What a LuxR-type C-terminal domain asks of an antibody, worked through change by change

A methionine sits at the centre of this site, greasy and flexible, with an arginine on the same helix and a glutamate in the loop just beyond. An antibody that settles here has to satisfy oil and charge side by side. The target is the LuxR C-terminal-related transcriptional regulator from Cohnella ginsengisoli, and domains of this family typically bind DNA through a helix-turn-helix. The structures and outcomes below are all computed, not measured: plausible predictions that no experiment has checked.

Target sequence: MPSEPLTPREREVARRLVMGETNAQIGASLYMSEAAVKKHVNAMLSKYGLRNRTQLAARLLEKGAERLGH

Starting antibody, heavy then light chain: VH: QVQLQQPGAELVKPGASVRLSCKASGYTFSLYIVYWVRQRPGQGLQSIGGILALFDVTNFNERFKTKATLTVDKSSSIAYLQLNSLTSEDSAVYYCTRTLAPAVNKKSDYWGQGTLVTVSA VL: DIQMTQTTSSLSASLGDRVTISCRASQDVTGQLNWYQQKPDGTVKLLIYYASNLYSGVSSRFSGSGSGTDYSLTIKNLEQEDIATYFCQQRHIPPGTFGGGTKLEIK

Computed backbone of the complex, before any changes:
């Protein structure tokens, strides 16, 4: 479980991150800078206590839809 | 055992739309990406895009963003590829494949047998 | 998109031969490179993922190597059942793009 729920913006980023989009691609899709995407990814890493993007994607798939708007 | 079942053929007229099905069994459907690939006669494989039912999210090859729509029926474990405004250039075999999400060694380890779409006046 | 090039579109070899099929990417794909076999009937199977990992159930006669932009698939001790077209695919950046294929024939 994350230390707190994902924000709506973090959920948007999470959905694309799981599909394998780069921070640049996510930014283009969501009309955000690459730096803003990185900030959201780092916030999610902190909430889950994870070290990297690969661990985050794995955790998001493992936990299913709980905090991603399913 | 993992299976992806596709109808063998579809015959359609130019200008029409067609919806191709890919029925999945033998695994937890919502946790894997269903990815679609096109092969024109005598040509190589072209990625169309993928859909992950768990998060209701799609990713498209830019060349297909207006041609194709990807959807799923979660309760039946069926993925759909809809192709619009068909021309003879859309005549091809369309494969679905299960692909692991990027966090889990990106690979397409199970493939459907393909649906031959023929666009003929 | 990342372009994948297989410069050899077809090749002929004899039973028992060793062949090497090349694949080049337009940019570094960080080893995110798969190889697939498409039999004449259209059936597609995964052989190698992440450049060099042999997929479960695939013969050890197949091996993959390479890094950066240059990759290869090696098939040793060719058998009749190896008649197929072989495709590389990068998975580094969506969409996962394929090479044009190399058709293997056995004389």
């Amino acid at each position: 479980m994350p230390s707190e729920p994902l924000t709506p913006r973090e959920r948007e980023v999470a959905r694309r991150l799981v599909m394998g989009e780069t921070n640049a691609q996510i930014g283009a899709s969501l009309y955000m800078s690459e730096a803003a995407v990185k900030k959201h990814v780092n916030a999610m890493l902190s909430k889950y206590g994870l070290r990297n993007r690969t661990q985050l994607a794995a955790r998001l798939l493992e936990k299913g839809a709980e905090r991603l708007g399913h | 055992q993992v299976q992806l079942q596709q109808p063998g053929a579809e015959l359609v007229k130019p200008g029409a739309s067609v919806r191709l099905s890919c029925k999945a069994s033998g695994y937890t459907f919502s946790l894997y990406i269903v990815y679609w690939v096109r092969q024109r006669p005598g040509q190589g494989l072209q990625s169309i895009g993928g859909i992950l039912a768990l998060f209701d999210v799609t990713n498209f090859n830019e060349r297909f963003k207006t041609k194709a729509t990807l959807t799923v029926d979660k309760s039946s474990s069926i993925a759909y590829l809809q192709l619009n405004s068909l021309t003879s250039e859309d005549s091809a075999v369309y494969y679905c494949t299960r692909t692991l999400a990027p966090a889990v060694n990106k690979k397409s380890d199970y493939w459907g047998q393909g649906t031959l779409v023929t666009v003929s006046a | 998109d990342i372009q994948m090039t297989q410069t050899t579109s077809s090749l002929s070899a004899s039973l028992g031969d060793r062949v090497t099929i090349s694949c080049r990417a337009s940019q570094d794909v960080t080893g995110q490179l798969n190889w697939y076999q498409q039999k004449p009937d259209g059936t597609v199977k995964l052989l190698i993922y992440y450049a060099s990992n042999l997929y479960s159930g695939v013969s050890s006669r197949f091996s993959g190597s390479g890094s950066g932009t240059d990759y290869s698939l090696t098939i040793k001790n060719l058998e009749q059942e190896d008649i197929a077209t072989y495709f590389c695919q990068q998975r580094h950046i969506p969409p996962g793009t394929f090479g044009g294929g190399t058709k293997l024939e056995i004389k």

Residues are numbered sequentially along each chain. The methionine is target M19, the arginine R15 and the glutamate E21. In the starting design, heavy I33, L52 and V57 all rest against M19. Heavy L54 lies on target L61 and G64, while heavy F55 covers R15 and V18. Heavy N59 hydrogen-bonds to E21, and the third light loop reaches T22, G20 and Q25. This design is the first reference.

Round 1. Heavy L54, in the second heavy loop, nestles against target L61 and G64, and light I93, in the third light loop, rests on T22. What does L54F/I93L do to the prediction? Predicted affinity falls steeply, and the reference stays. F54 now lies on G64 and L68 and no longer meets L61, while L93 only grazes T22. Heavy L31 picks up L68, which does not make up the difference. A flat ring may be too bulky for leucine's place, though the light change could share the blame.

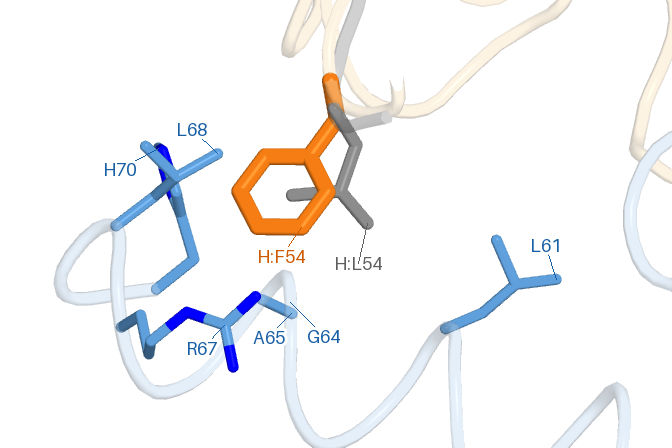
Close-up of heavy L54F near target L61, G64 and L68, with the old side chain in gray, the new one in orange and the target's residues in blue. Dashes in these pictures mark polar contacts in a single prediction; some don't hold up in repeat predictions, and the text doesn't count them.

Round 2. Heavy L54 meets L61 and G64, heavy V57 in the same loop touches R15 and M19, and heavy A101 in the third loop sits on L61. How does L54I/V57T/A101Y compare? It comes out behind in the prediction, so the reference is kept. I54 reaches G64, A65 and L68 but loses L61; T57 keeps only M19; Y101 moves over to M19 and G20. Nearby, F55 and the backbone of D56 both let go of R15, and P102 trades V18 for A58. Losing the cover over R15 probably matters, but three changes together cannot be ranked.

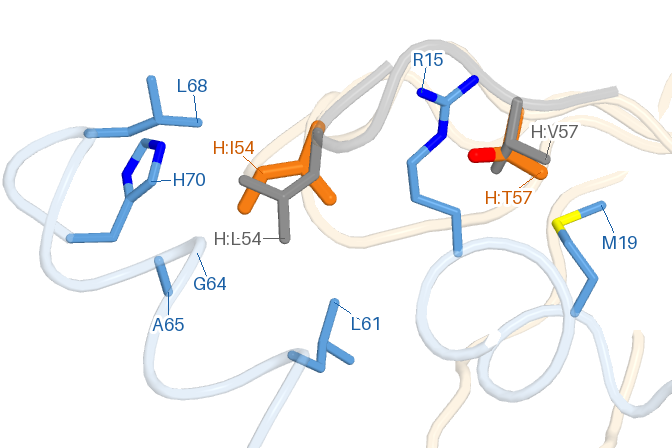
Close-up of heavy L54I and V57T beside target R15, M19, L61, G64 and L68.

Round 3. Here heavy V57, which touches R15 and M19, is changed by itself. Does V57T raise or lower the prediction? It scores below the reference, which stays in place. T57 still rests on M19 but leaves R15, and the hydrogen bond from the backbone of neighboring D56 to R15 disappears as well. Threonine is close to valine in size but more polar, so it is likely a poorer partner for a greasy methionine.

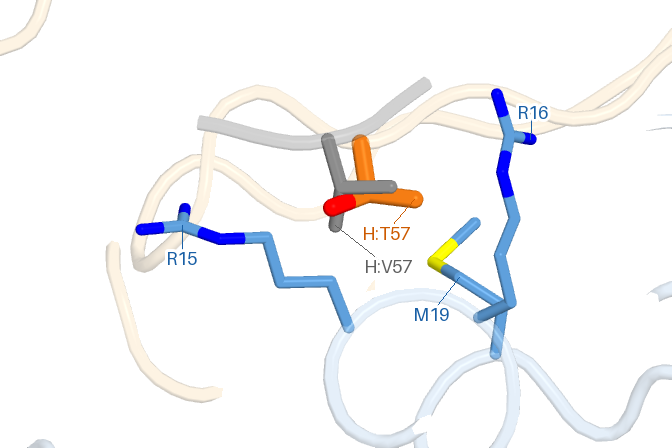
Close-up of heavy V57T beside target R15, R16 and M19.

Round 4. Three positions in the second heavy loop change: G50, which only brushes M19; F55, which covers R15 and V18; and N59, which hydrogen-bonds to E21. What becomes of binding with G50F/F55Y/N59I? The set is predicted to diminish it severely, and the reference is unchanged. The model cannot place the altered antibody with any confidence, so there are no new contacts to read. Isoleucine is nonpolar and cannot replace asparagine's hydrogen bond to E21, which may be part of the trouble, but the round does not separate the three.

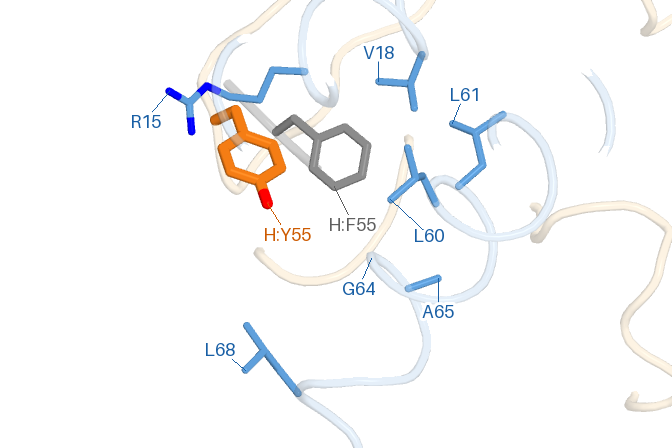
Close-up of heavy F55Y beside target R15, V18, L61 and G64.

Round 5. Heavy L54, lying on target L61 and G64, is changed alone. Can proline stand in for it, as L54P? Predicted affinity drops sharply, and the reference holds. No reliable placement comes out of the model, so the contacts cannot explain the drop. One likely factor is size: proline has less greasy bulk than leucine to offer L61.

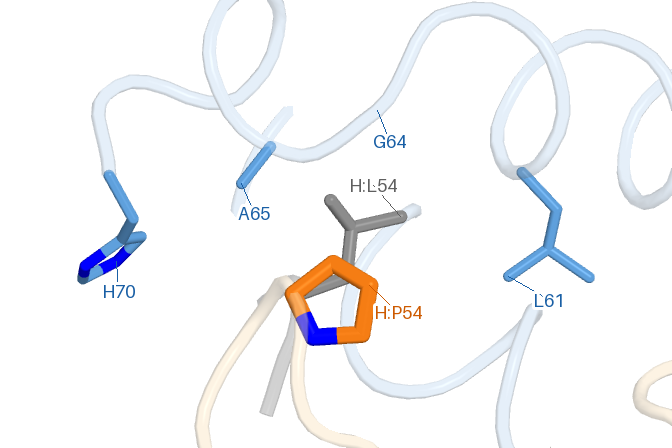
Close-up of heavy L54P beside target L61, G64, A65 and H70.

Round 6. Heavy P102, in the third heavy loop, touches V18. On the light side, I93 rests on T22, and P94 sits on G20 while its backbone hydrogen-bonds to Q25. Where does P102L/I93G/P94T land? Far below the reference, which is retained. The predicted pose is too uncertain to show what replaces the old contacts. Glycine has no side chain to set against T22, a plausible part of the loss, yet any of the three changes could be responsible.

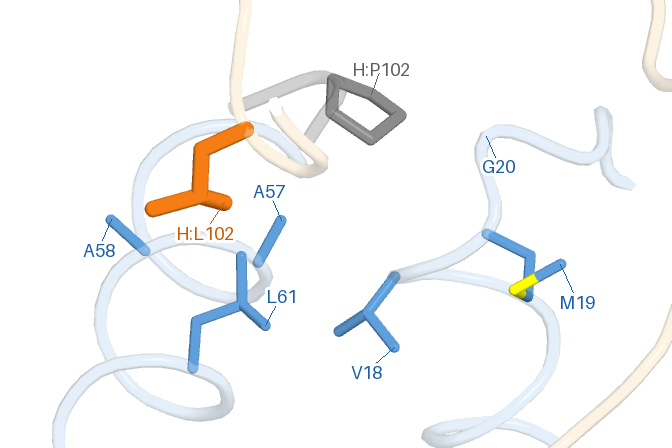
Close-up of heavy P102L beside target V18, A57, A58 and L61.

Round 7. Heavy L31, in the first heavy loop, only grazes L61, while heavy A103, in the third, fits against A57 and A58. Is L31F/A103Q an improvement? The pair is predicted to diminish binding, and the reference stays. F31 does gain ground, resting on L61 and A65. Q103 keeps A58 but exchanges A57 for T54. A long polar side chain probably suits the small alanines less well than alanine did, although the two changes are not tested apart here.

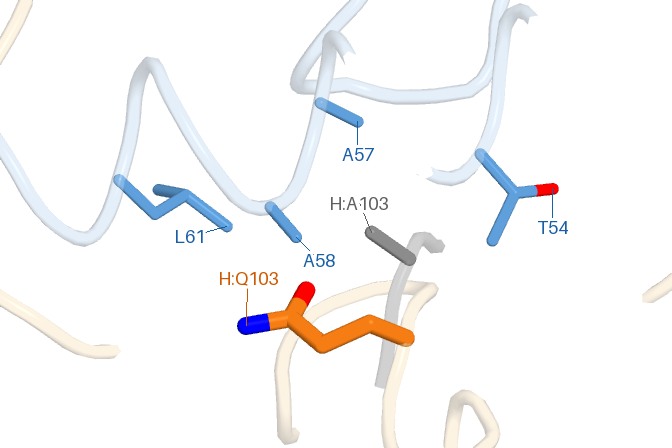
Close-up of heavy A103Q beside target T54, A57, A58 and L61.

Round 8. Heavy A103 again starts against A57 and A58, and light P94 again sits on G20 with its backbone bonded to Q25. What does A103S/P94V do? Almost nothing: it scores level with the reference, which is not replaced. S103 has no lasting contact with the target, whereas V94 keeps both G20 and the backbone bond to Q25. Elsewhere, heavy S30 gains a hydrogen bond to H70 and heavy V104 meets T54. These gains and losses may roughly cancel.

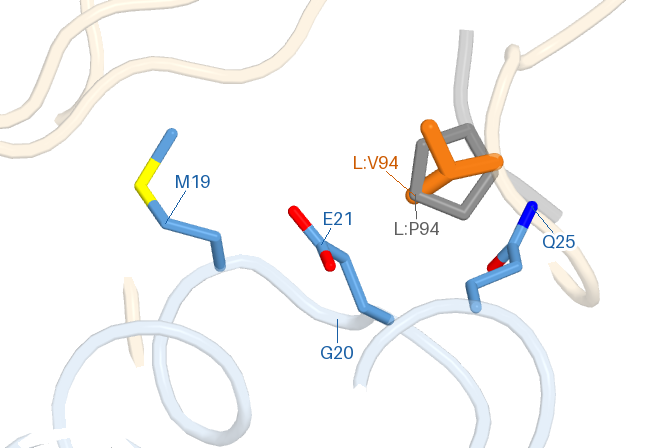
Close-up of light P94V beside target M19, G20, E21 and Q25.

Round 9. Heavy N59 hydrogen-bonds to target E21 from the second heavy loop. What if it takes a negative charge, as N59D? Predicted affinity falls a long way, and the reference is kept. The model finds no dependable pose, so no new contact can be described. The likely reason is charge: aspartate and glutamate are both negative and should repel each other.

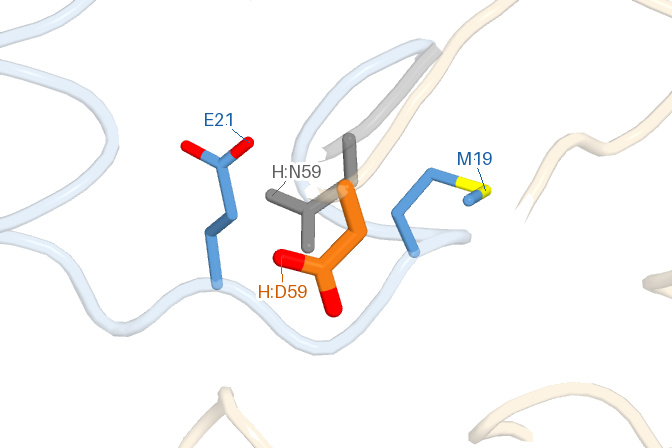
Close-up of heavy N59D beside target M19 and E21.

Round 10. Heavy L31 grazes L61, heavy F55 covers R15 and V18, and light I93 rests on T22. How does L31K/F55L/I93Y fare? It comes out behind the reference, which stands. K31 finds no stable partner, and Y93 still meets T22. L55 now lies on L68, and its own backbone hydrogen-bonds to R15, but the bond from D56's backbone is gone and L54 loses G64. Leucine lacks the broad aromatic face that phenylalanine offered R15 and V18, a probable but unisolated cause.

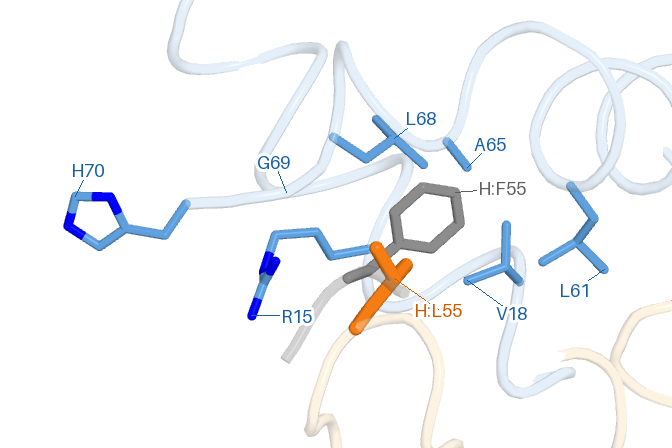
Close-up of heavy F55L beside target R15, V18, L61 and L68.

Round 11. Light P94, resting on G20 with its backbone bonded to Q25, is changed alone. What does P94V bring by itself? It comes out ahead in the prediction and becomes the new reference. V94 keeps G20 and the bond to Q25, and adds contact with E21; heavy P102 lets go of V18. The extra contact is a likely source of the gain. Round 8 carried this same change with A103S and only drew level, which suggests that serine at heavy 103 costs something.

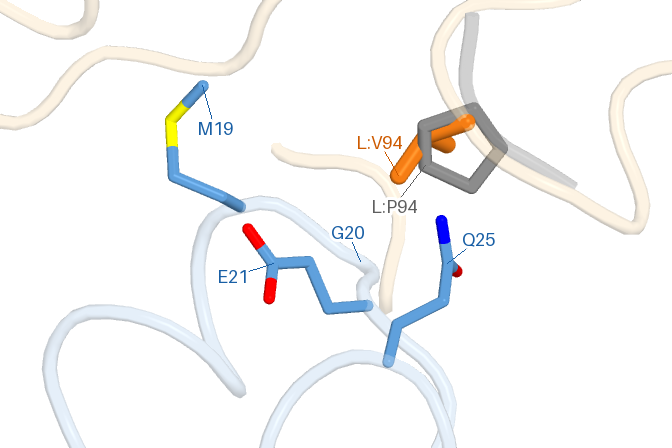
Close-up of light P94V beside target G20, E21 and Q25.

Round 12. With V94 in place, light H92 grazes T22, and light I93 lightly touches T22 and Q25. Does H92Y/I93L help? Predicted affinity falls, and the reference remains the V94 design. L93 actually sits more firmly on T22 and Q25, while Y92 still only grazes T22. The losses lie next door: heavy N59 gives up its hydrogen bond to E21, and V94 leaves E21 too. Weaker hold on that charged residue is a reasonable explanation, but it does not say which change is to blame.

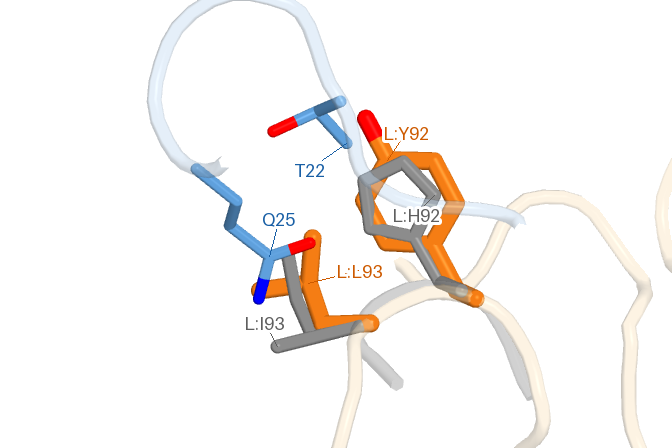
Close-up of light H92Y and I93L beside target T22 and Q25.

Round 13. Heavy V34 and light G31 have no steady contact with the target, and light I93 touches T22 and Q25 only lightly. What follows from V34T/G31N/I93L? The trio scores below the reference, which is kept. None of the three gains a firmer contact. Heavy P102 returns to V18, but N59's hydrogen bond to E21 and V94's contact with E21 are lost, as in round 12. The loss at E21 again looks like the likely cost, and I93L is the change the two rounds share.

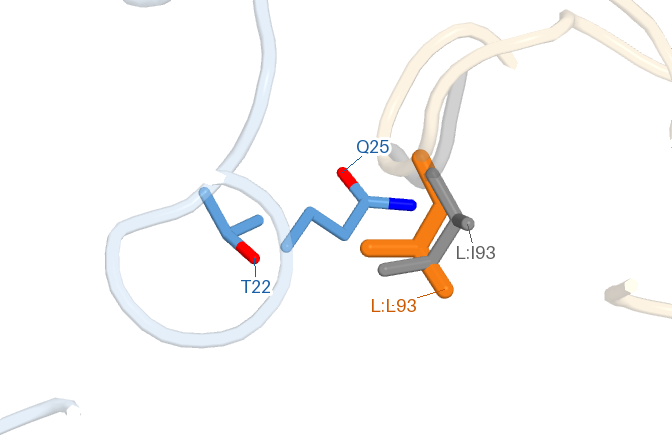
Close-up of light I93L beside target T22 and Q25.

Round 14. Heavy V104, in the third heavy loop, and light G31 and L33, in the first light loop, all lack steady contact with the target. What does V104P/G31N/L33F change? It is predicted to boost binding and becomes the new reference. P104 now rests on T54, and heavy K106 comes to lie on G20. N31 and F33 still touch nothing on the target. The new heavy-chain contacts probably contribute, but any indirect effect of the light changes stays hidden.

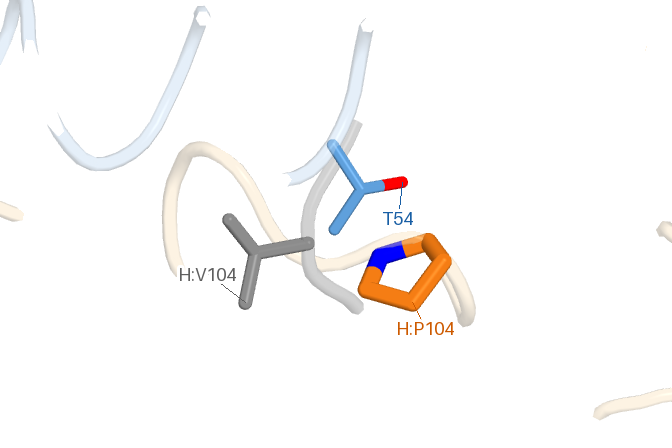
Close-up of heavy V104P beside target T54, with the old binder laid onto the new pose.

Round 15. In this reference heavy P102 lies against A57, A58 and L61, and light H92 grazes T22 and Q25. Where does P102G/H92Y come out? Above the reference, whose place it takes. G102 gives up the side-chain contacts and forms a backbone-to-backbone hydrogen bond with V18, while Y92 now rests squarely on T22. Tyrosine's larger aromatic surface may help there, but the pair is not split, so neither change can claim the gain.

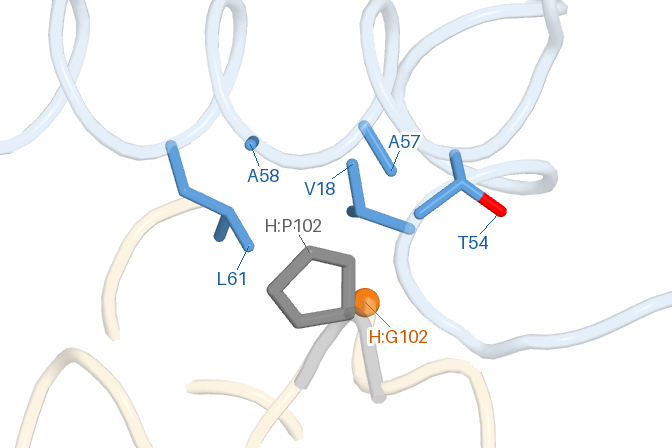
Close-up of heavy P102G beside target V18, A57, A58 and L61.

The round 15 design is the overall best, predicted to bind far more strongly than the starting antibody, with a confidently modelled interface. It carries heavy P102G/V104P and light G31N/L33F/H92Y/P94V.

Final antibody, heavy then light chain: VH: QVQLQQPGAELVKPGASVRLSCKASGYTFSLYIVYWVRQRPGQGLQSIGGILALFDVTNFNERFKTKATLTVDKSSSIAYLQLNSLTSEDSAVYYCTRTLAGAPNKKSDYWGQGTLVTVSA VL: DIQMTQTTSSLSASLGDRVTISCRASQDVTNQFNWYQQKPDGTVKLLIYYASNLYSGVSSRFSGSGSGTDYSLTIKNLEQEDIATYFCQQRYIVPGTFGGGTKLEIK

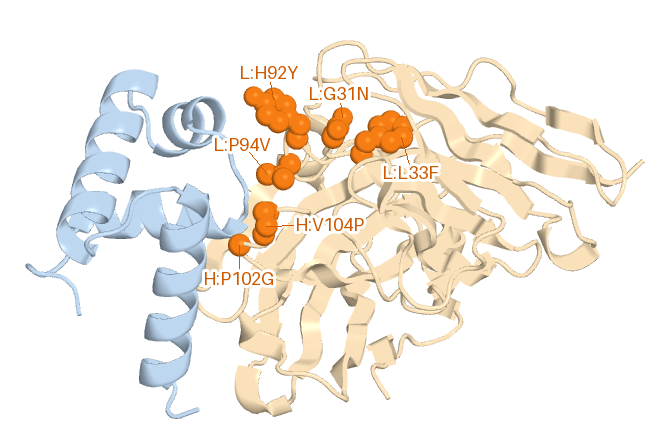
The whole final complex, with the target in pale blue, the binder in pale orange and the side chains that differ from the start as orange spheres.

What, then, does this target want from a binder? The predictions favor a greasy second heavy loop. Leucine at heavy 54 suits L61 and G64: proline alone is much worse, and phenylalanine and isoleucine fall in mixed rounds. Valine at 57 serves R15 and M19 better than threonine does. Phenylalanine at 55 covers R15 and V18, and its replacements appear only in losing combinations. At 59, asparagine's hydrogen bond to E21 is worth keeping, and a negative charge there is to be avoided.

In the third heavy loop, small residues look favored. Alanine at 103 appears better than serine, and probably better than glutamine. Glycine at 102 and proline at 104 belong to winning combinations, so their own shares are uncertain. In the final model, the side chain of K106 also hydrogen-bonds to the backbone of G20.

On the light chain, valine at 94 is the clearest gain, meeting G20 and E21 while its backbone holds Q25. Isoleucine at 93 is best left alone: leucine falls in all three rounds that include it, though never tested singly. Tyrosine at 92 loses beside that leucine and wins beside heavy G102, so its value depends on company or remains unproven.